# Designing a minibinder against a GIY-YIG nuclease family protein

The target is a GIY-YIG nuclease family protein from Bacillaceae.

Target sequence: MELNNYLSLFDDYIVAPGFNRSDISKWFSMNKHKDNNRGVYAILNYKLEILYIGSSIDLRNRVPHHLYQDKLTGYFQDVLLVGIKYVAEGDVTGLERDYIRKLKPKLNKYRYNFRS

Starting binder: HPTEEDRQYAMEVIRERIRQDIEIIKELLREALEEGYRRFYRRKLRKLRELERRFEEAEDLDELLGVLHDVSMLKGEVRKFLREEERRRRRQ

Structure prediction before any mutation:
Amino acid sequence: MELNNYLSLFDDYIVAPGFNRSDISKWFSMNKHKDNNRGVYAILNYKLEILYIGSSIDLRNRVPHHLYQDKLTGYFQDVLLVGIKYVAEGDVTGLERDYIRKLKPKLNKYRYNFRS
Amino acid sequence: HPTEEDRQYAMEVIRERIRQDIEIIKELLREALEEGYRRFYRRKLRKLRELERRFEEAEDLDELLGVLHDVSMLKGEVRKFLREEERRRRRQ
């Protein structure tokens, strides 16, 4: 895989090992952009495979909730990084769709039931 | 279970991301200096130089992850400072 295929697609990366729900929320508080914590996020494992891609107008709440949701916890073993692409204005859902199409995350086929 | 190849690949990716973030921090600190925030600039530049030394000395994934985390936090600190100072200027 080309090293640069997705490095430039994300603005920030959260180092996840050892973090709990509160640590993730705190990370967003320290790294909040001026326009909001709106955007697209990607969950990567230790193989740097992209497991899941989602989006939110409130990443600080959504990302930790998604990572530690009991229903999905079994799928998010060995998470290494969370990549964030901020979207200050515009279509968050459209960008999410574009990223899903381009990057083909392994678990998003189970997202079918989580329409916004 | 990640292999040694997986670990080496992750290290390569993380090194490249650390380099990118260091350059972003340098750009942000230059902006801070141009706006007259000299004490802030010196404090954060010193912190950045310490992270650069740790980056050059890092030899395994755990060390690189620690550097990435701390670089990300420093980047966030500088962005937040500049955002808050921009708001203060707007109120004047």

All structures and binding effects here are computed estimates that await experimental confirmation.

## Along helices 1 and 3

The first round makes three substitutions in the binder: E to W at position 12 in helix 1, and R to Y at 83 and E to W at 86 in helix 3. E12 grazes target L3, R83 rests on target H33, and E86 has no lasting partner. The variant's predicted affinity comes out behind that of the starting design, which stays the reference. W12 lies against target L3, Y83 moves to target K34, and W86 finds nothing; these contacts do not explain the loss.

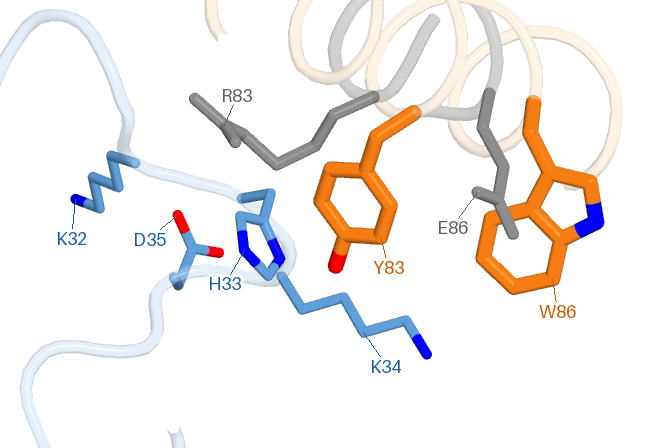
R to Y at 83 and E to W at 86 near target H33 and K34, with old side chains gray, new ones orange and target residues blue. Each close-up shows one of several predicted models, with close polar atoms joined by dashes; the text follows the consensus of the predictions, so the two can differ.

Next come Y to I at position 9, G to T at 76 and R to N at 83. Y9, in helix 1, covers target L3 and L48, while in helix 3, G76 skims target N31 and R83 meets target H33. Were the binder to take these on, the predicted result would be a large loss of binding. None of the new residues holds a contact, and the binder shifts, losing interactions with target D11, V15 and Y46. Shortening two contacting side chains may loosen its seating.

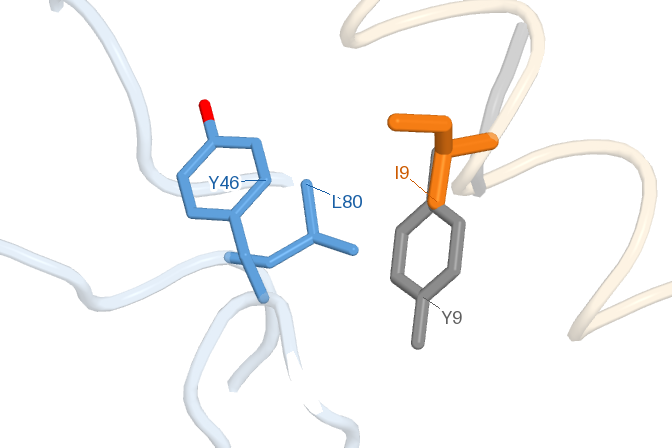
Y to I at 9, with the old binder laid onto the new pose, beside target Y46 and L80.

Within helix 3, G to H at position 76 and R to T at 79 replace the glycine beside target N31 and an arginine salt-bridged to target D12. Modelled binding is far worse than the reference's. The variant cannot be placed reliably, so crowding by the histidine is only a guess.

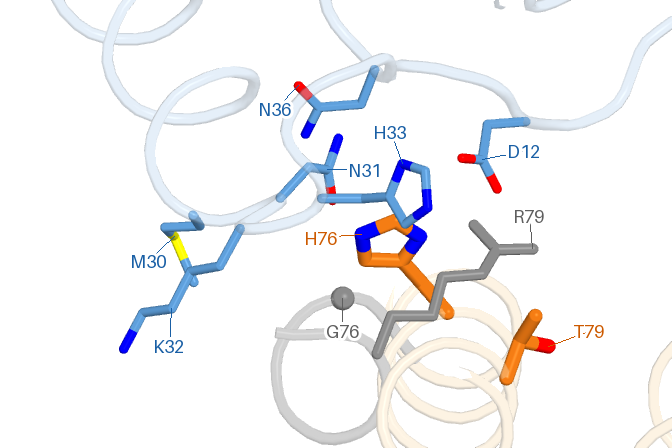
G to H at 76 and R to T at 79, with target D12, N31 and H33.

The following round pairs R to D at position 17 with S to M at 72. From helix 1, R17 hydrogen-bonds to the backbone of target L7, F10 and D11 and leans on target Y13; S72, in helix 3, brushes target Y13 and N31. Predicted affinity comes out far behind the reference, and no dependable pose emerges. Aspartate cannot donate those hydrogen bonds and would probably be repelled by target D11 and D12, though the methionine may contribute.

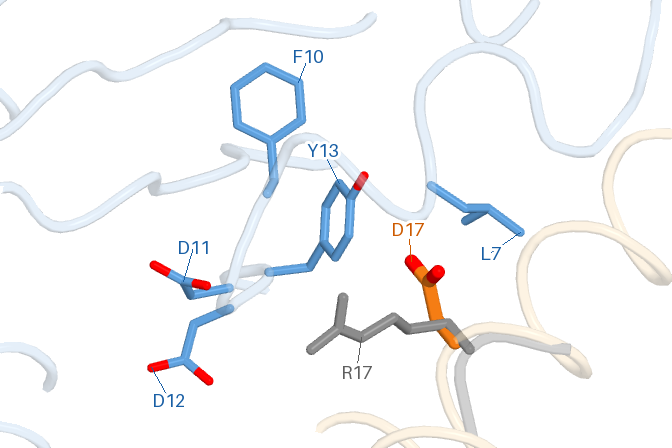
R to D at 17, with the variant laid onto the earlier pose, by target L7, F10, D11 and D12.

## Around target L3, L7 and L48

Now the binder gets V to F at position 13, R to L at 79 and R to M at 90. V13, in helix 1, touches target L3, L7 and L48, R79 pairs with target D12, and R90, late in helix 3, is free of the target. The expected result is an improvement in binding, and this variant becomes the reference. F13 keeps the leucine contacts and also reaches target Y6, Y13 and L81, while binder R17 settles against target L7. L79 merely grazes target H33 and M90 touches nothing steadily. The ring filling a hydrophobic pocket is the likeliest explanation, although it is not tested alone.

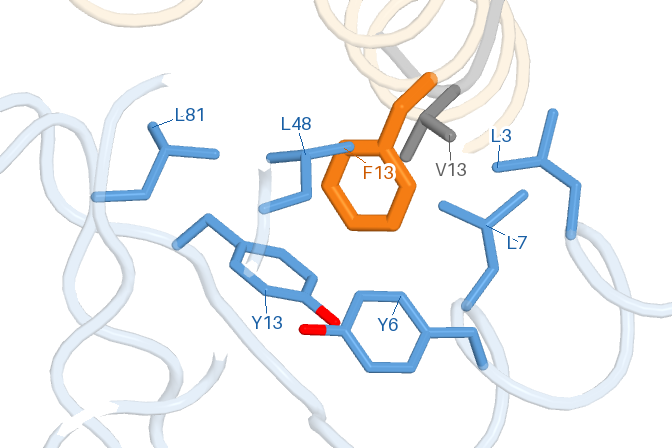
V to F at 13 among target L3, Y6, L7, Y13, L48 and L81.

Near the binder's N terminus, P to V at position 2 and D to N at 6 alter a loop proline lying on target Y46 and a helix 1 aspartate against target K47. Computed binding is worse than that of the reference. The binder sits differently, with V2 just reaching target E2 and N6 on target N4. The rigid proline and the acid near a lysine may help locate this end.

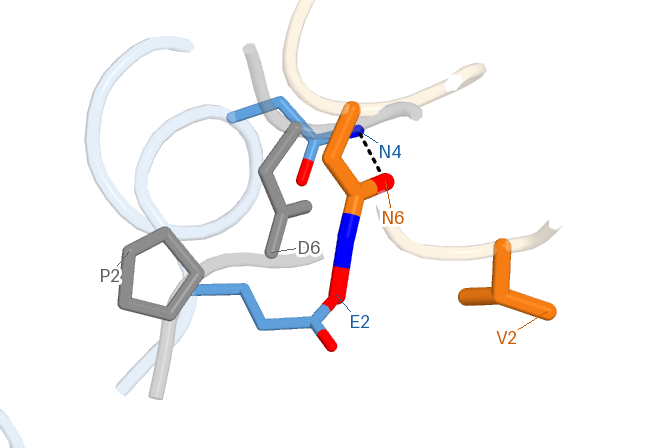
D to N at 6 and P to V at 2, with the old binder laid onto the new pose, near target E2 and N4.

Helix 1 then takes D to L at position 6, E to D at 12 and R to H at 17. D6 contacts target K47, E12 now rests on target L3, and R17 lies across target L7 and Y13 while bonding to the backbone of F10 and D11. Set against the reference, predicted affinity falls far behind. In a different pose, L6 and H17 make only glancing contacts and binder D12 makes none. Histidine is plausibly too short to reach the target backbone.

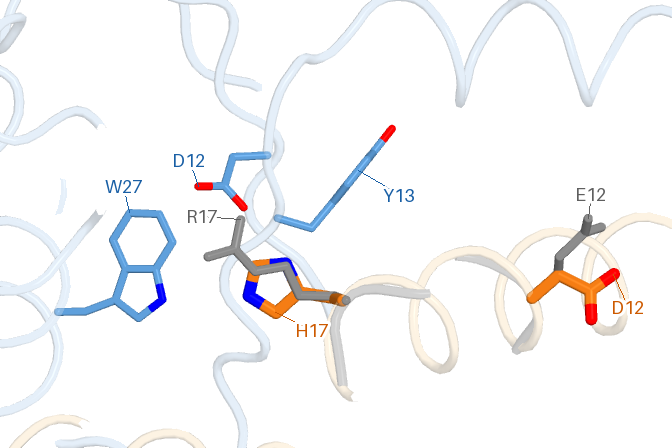
R to H at 17 and E to D at 12, with the old binder laid onto the new pose, near target D12, Y13 and W27.

Another round combines F to Y at position 13, L to R at 65 and L to Y at 79. F13 occupies the pocket, L65 in helix 3 covers target V15 and L80, and L79 skims target H33. Adopting these would bring a large predicted loss of binding. There is no trustworthy pose to inspect, but burying a hydroxyl or a charge against hydrophobic surface could be costly.

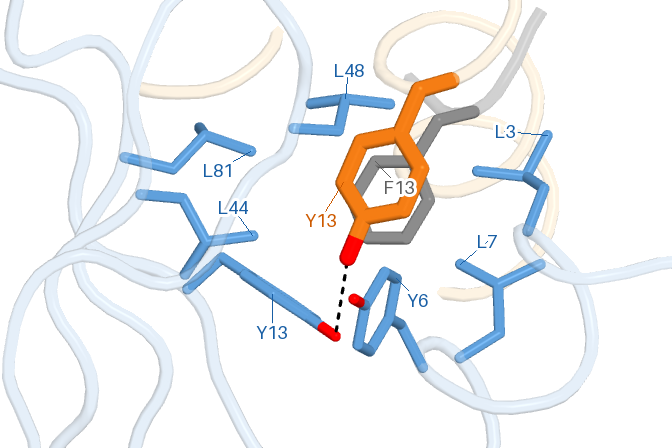
F to Y at binder position 13, with target L3, Y6, L7, Y13, L48 and L81.

D to L at position 6 returns, now with E to K at 12 and E to L at 16. These helix 1 acids touch target K47, L3 and L7, respectively. Binding is predicted to be far worse than the reference's. The pose changes, putting L6 against target Y6, L7 and L48 and leaving K12 and L16 without partners. Perhaps the leucine at 6 competes for the patch that F13 normally covers.

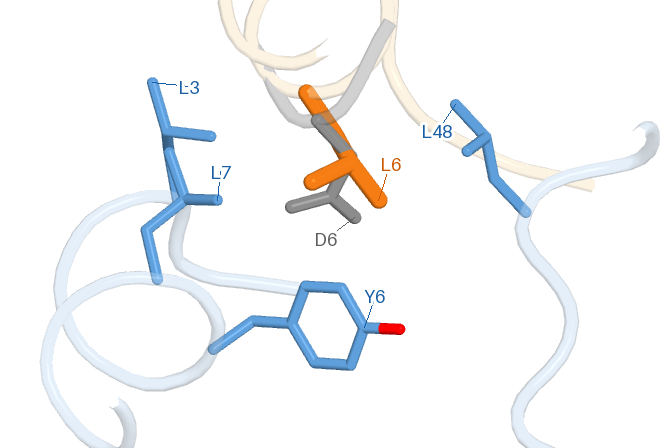
D to L at 6, with the old binder laid onto the new pose, against target L3, Y6, L7 and L48.

Next, F to V at position 13 restores the original pocket residue, and H to N at 69 replaces a helix 3 ring lying on target V15 and F19. The computed affinity comes out far behind the reference. V13 touches target L3, N4, L7 and L48 but misses Y6, Y13 and L81, and N69 only brushes target V15 and W27. Binder E16 and R17 also stop packing against target L7. Both rings probably supply useful buried surface, though their shares cannot be separated.

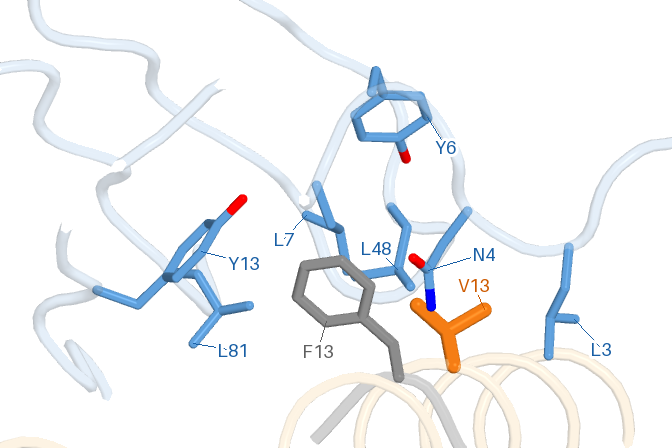
F to V at 13 among target L3, N4, Y6, L7, Y13, L48 and L81.

## The flanks of the pocket and the loops at target Y46 and H33

This round brings R to L at position 17 and Q to Y at 20 in helix 1, with L to W at 61 in helix 3. R17 bonds to the backbone of target F10 and D11, Q20 grazes target L7, and L61 meets target Y46. The modelled result is a loss of binding. L17 still lies on target L7 and Y13, Y20 presses on target L7, and W61 spans target Y46 and L80. However, the hydrogen bonds from 17 disappear, binder F13 and E16 lose target L7, and binder H69 loses target V15. The added bulk apparently does not repay this.

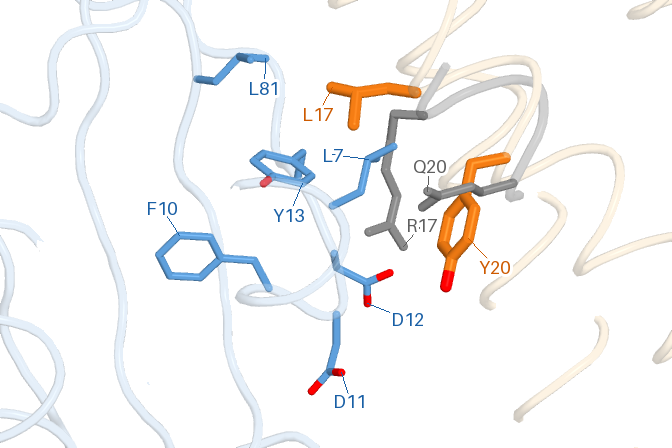
R to L at 17 and Q to Y at 20, beside target L7, F10, D11 and Y13.

Y to K at position 9 and R to W at 83 change a ring on target L3 and L48 and an arginine now lying along target H33 and K34. Predicted binding is on par with the reference, which is kept. K9 only skims those leucines, while W83 preserves both loop contacts. Either both sites are tolerant or the effects cancel.

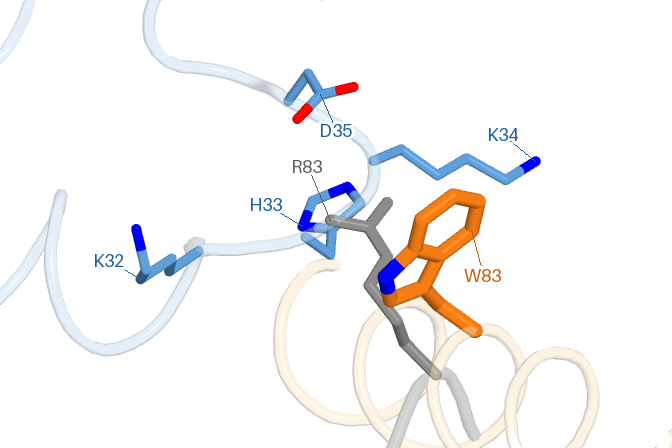
R to W at 83 beside target K32, H33, K34 and D35.

Then come P to Q at position 2, Q to Y at 20 and L to Y at 61. P2 and L61 both touch target Y46, and Q20 lightly meets target L7. The variant's expected affinity trails the reference. Y20 lies against target L7 and S8, and Y61 against target Y46 and L80, but Q2 holds nothing. The proline's contact may be missed, or aromatics at 20 and 61 may fit less well than their contacts suggest.

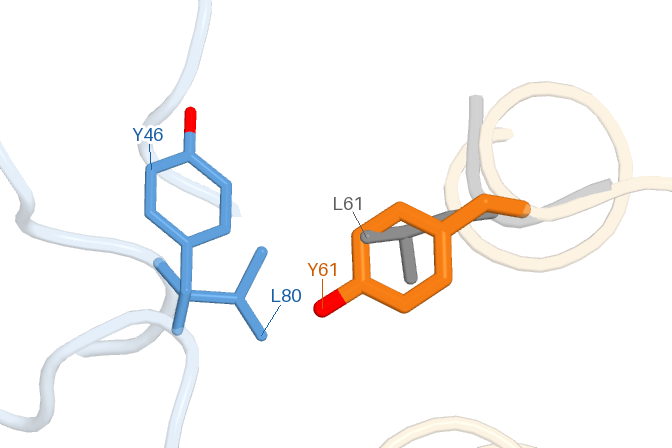
L to Y at 61 beside target Y46 and L80.

In helix 1, A to R at position 10 and E to K at 16 put positive charges where the binder touches target L48 and L7, respectively. The prediction is essentially no change in binding, so the reference stands. The pose differs, however: R10 hydrogen-bonds to the backbone of target N4 and lies along L7, while K16 is unengaged. The new contacts may offset what the move costs.

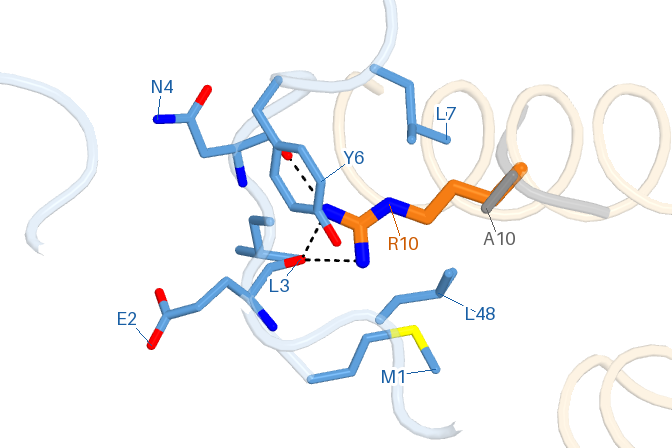
A to R at 10, with the old binder laid onto the new pose, near target N4, L7 and L48.

I to L at position 14 is paired with R to P at 83. I14, in helix 1, just reaches target L80 and L81, and R83 rests on target H33 and K34. Computed binding is about level with the reference, and neither substitution is carried forward. L14 sits more firmly on target L81, binder A10 loses target L48, and P83 has no steady contact. That even a helix-breaking proline is accepted suggests position 83 contributes little.

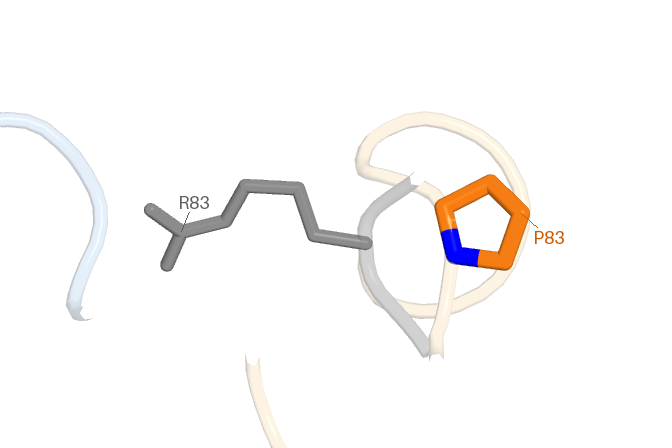
R to P at 83, with the old binder laid onto the new pose and no target residue close enough to draw.

## The target strand from D11 to V15

The next substitutions are F to R at position 13, L to F at 65 and H to Y at 69. F13 fills the pocket, L65 covers target V15 and L80, and H69 covers target V15 and F19. Predicted affinity comes out far behind the reference. In the rearranged complex, R13 bonds to the backbone of target Y13, F65 meets target P17, Y46, D78 and L80, and Y69 lacks a partner. A charged side chain is probably a poor replacement for the ring in that pocket.

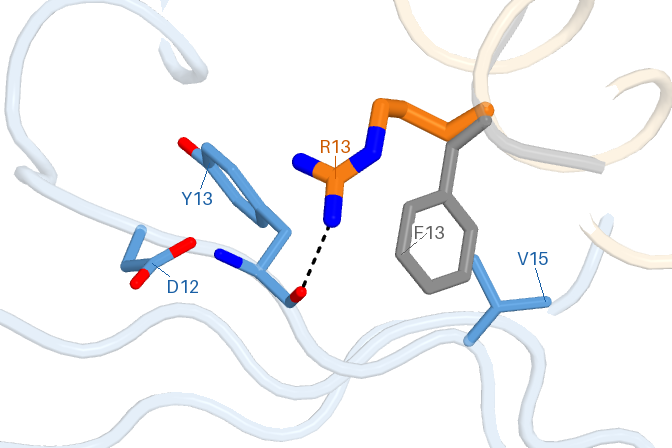
F to R at 13, with the old binder laid onto the new pose, near target D12, Y13 and V15.

Two helix 1 neighbours change together, E to L at position 16 and R to K at 17. Both touch target L7, and R17 also contacts target Y13 and bonds to the backbone of F10 and D11. Taking these on gives a predicted improvement in binding, and the variant becomes the reference. L16 lies on target L3. K17 keeps target L7, Y13 and the D11 hydrogen bond, though the F10 bond goes, as does binder A10's contact with target L48. Leucine plausibly extends the hydrophobic face while lysine remains a long, positive donor. Neither earns sole credit, and L16 has also appeared in a variant that fared far worse.

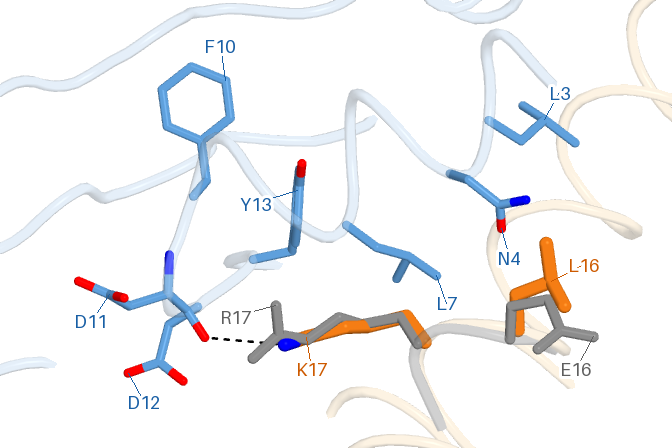
R to K at 17 and E to L at 16, with target L3, L7, F10, D11 and Y13.

On that background come P to E at position 2 and, in helix 3, L to K at 68 and S to M at 72. P2 touches target Y46, L68 touches target V15, and S72 now hydrogen-bonds to target W27. Modelled binding is far worse than the reference's. Binder E2 and K68 keep the old partners, K68 adds a bond to the backbone of target Y13, and M72 lies on target I14 and W27. In helix 1, Y9 gains target M1 and N4, but E12 and L16 lose target L3 and F13 loses target Y6. Longer side chains on helix 3 may lever helix 1 off its seat, besides costing the serine's hydrogen bond.

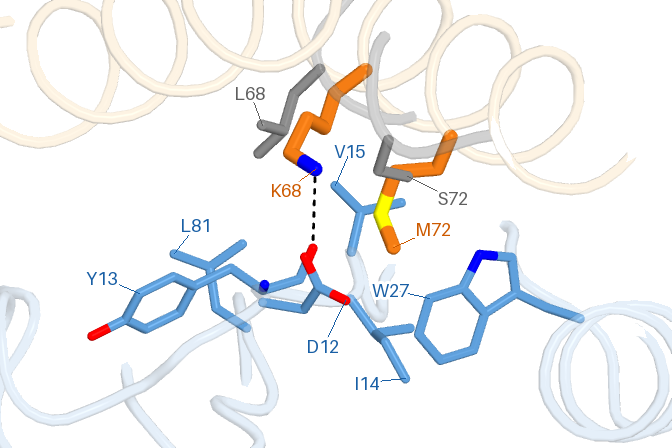
S to M at 72 and L to K at 68, against target Y13, I14, V15 and W27.

Y to L at position 9 is joined by K to L at 75. Y9 covers target L3 and L48, while K75, in helix 3, bonds to the backbone of target D11 and forms a salt bridge with D12. The predicted affinity comes out behind the reference. The binder adopts another pose, with L9 on target N4 and L75 on target F19. Leucine can make neither polar interaction, which likely matters, though losing the tyrosine may too.

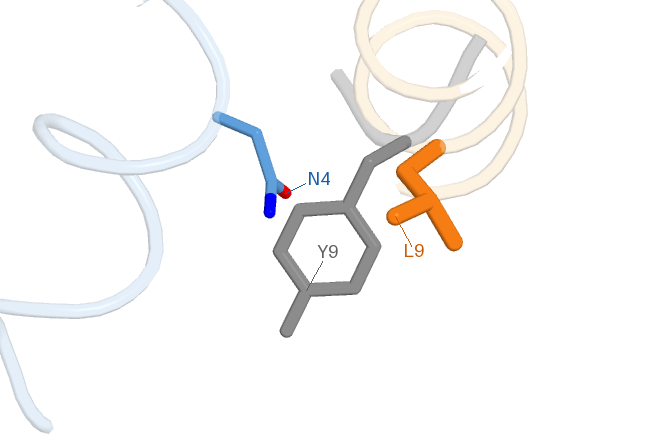
Y to L at 9, with the old binder laid onto the new pose, beside target N4.

## The whole interface

The best design carries V to F at 13, E to L at 16, R to K at 17, R to L at 79 and R to M at 90. It is predicted to bind far better than the start, with a confidently modelled interface.

Final binder: HPTEEDRQYAMEFIRLKIRQDIEIIKELLREALEEGYRRFYRRKLRKLRELERRFEEAEDLDELLGVLHDVSMLKGEVLKFLREEERRRMRQ

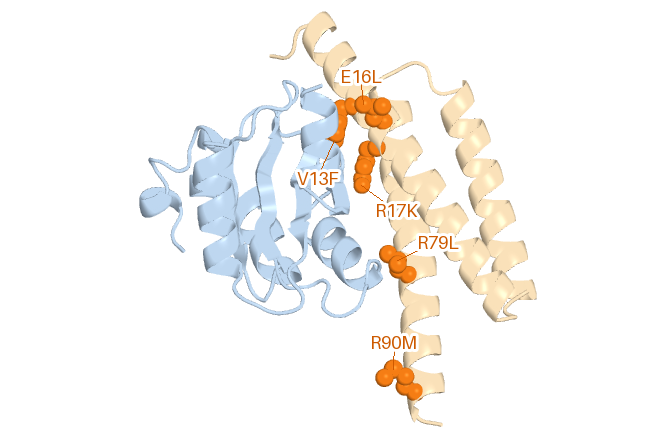
The final complex, with the target pale blue, the binder pale orange and side chains that differ from the start as orange spheres.

The predictions favor a hydrophobic face on helix 1, with phenylalanine at 13 in the pocket formed by target L3, Y6, L7, Y13, L48 and L81, flanked by binder Y9 and L16. Along the target's acidic D11 and D12, they favor long, positive hydrogen-bond donors: lysine or arginine at 17 and lysine at 75. On helix 3, they favor keeping leucines at 61, 65 and 68 and histidine at 69 over target Y46, L80, V15 and F19, with a small serine at 72 and methionine at 73 by target W27. Binder P2 and D6 appear to hold the N-terminal end against target Y46 and K47, whereas the salt bridge from 79 and the loop contact from 83 seem dispensable.

Because substitutions always came in groups, what to avoid is an inference. The predictions disfavor a small or more polar residue at 13, a short, acidic or nonpolar one at 17, charges at 65 or 68, added bulk at 72 or 76, and aromatics at 20 and 61 together. They generally favor preserving the pocket and the backbone hydrogen bonds over gaining contacts at the edges.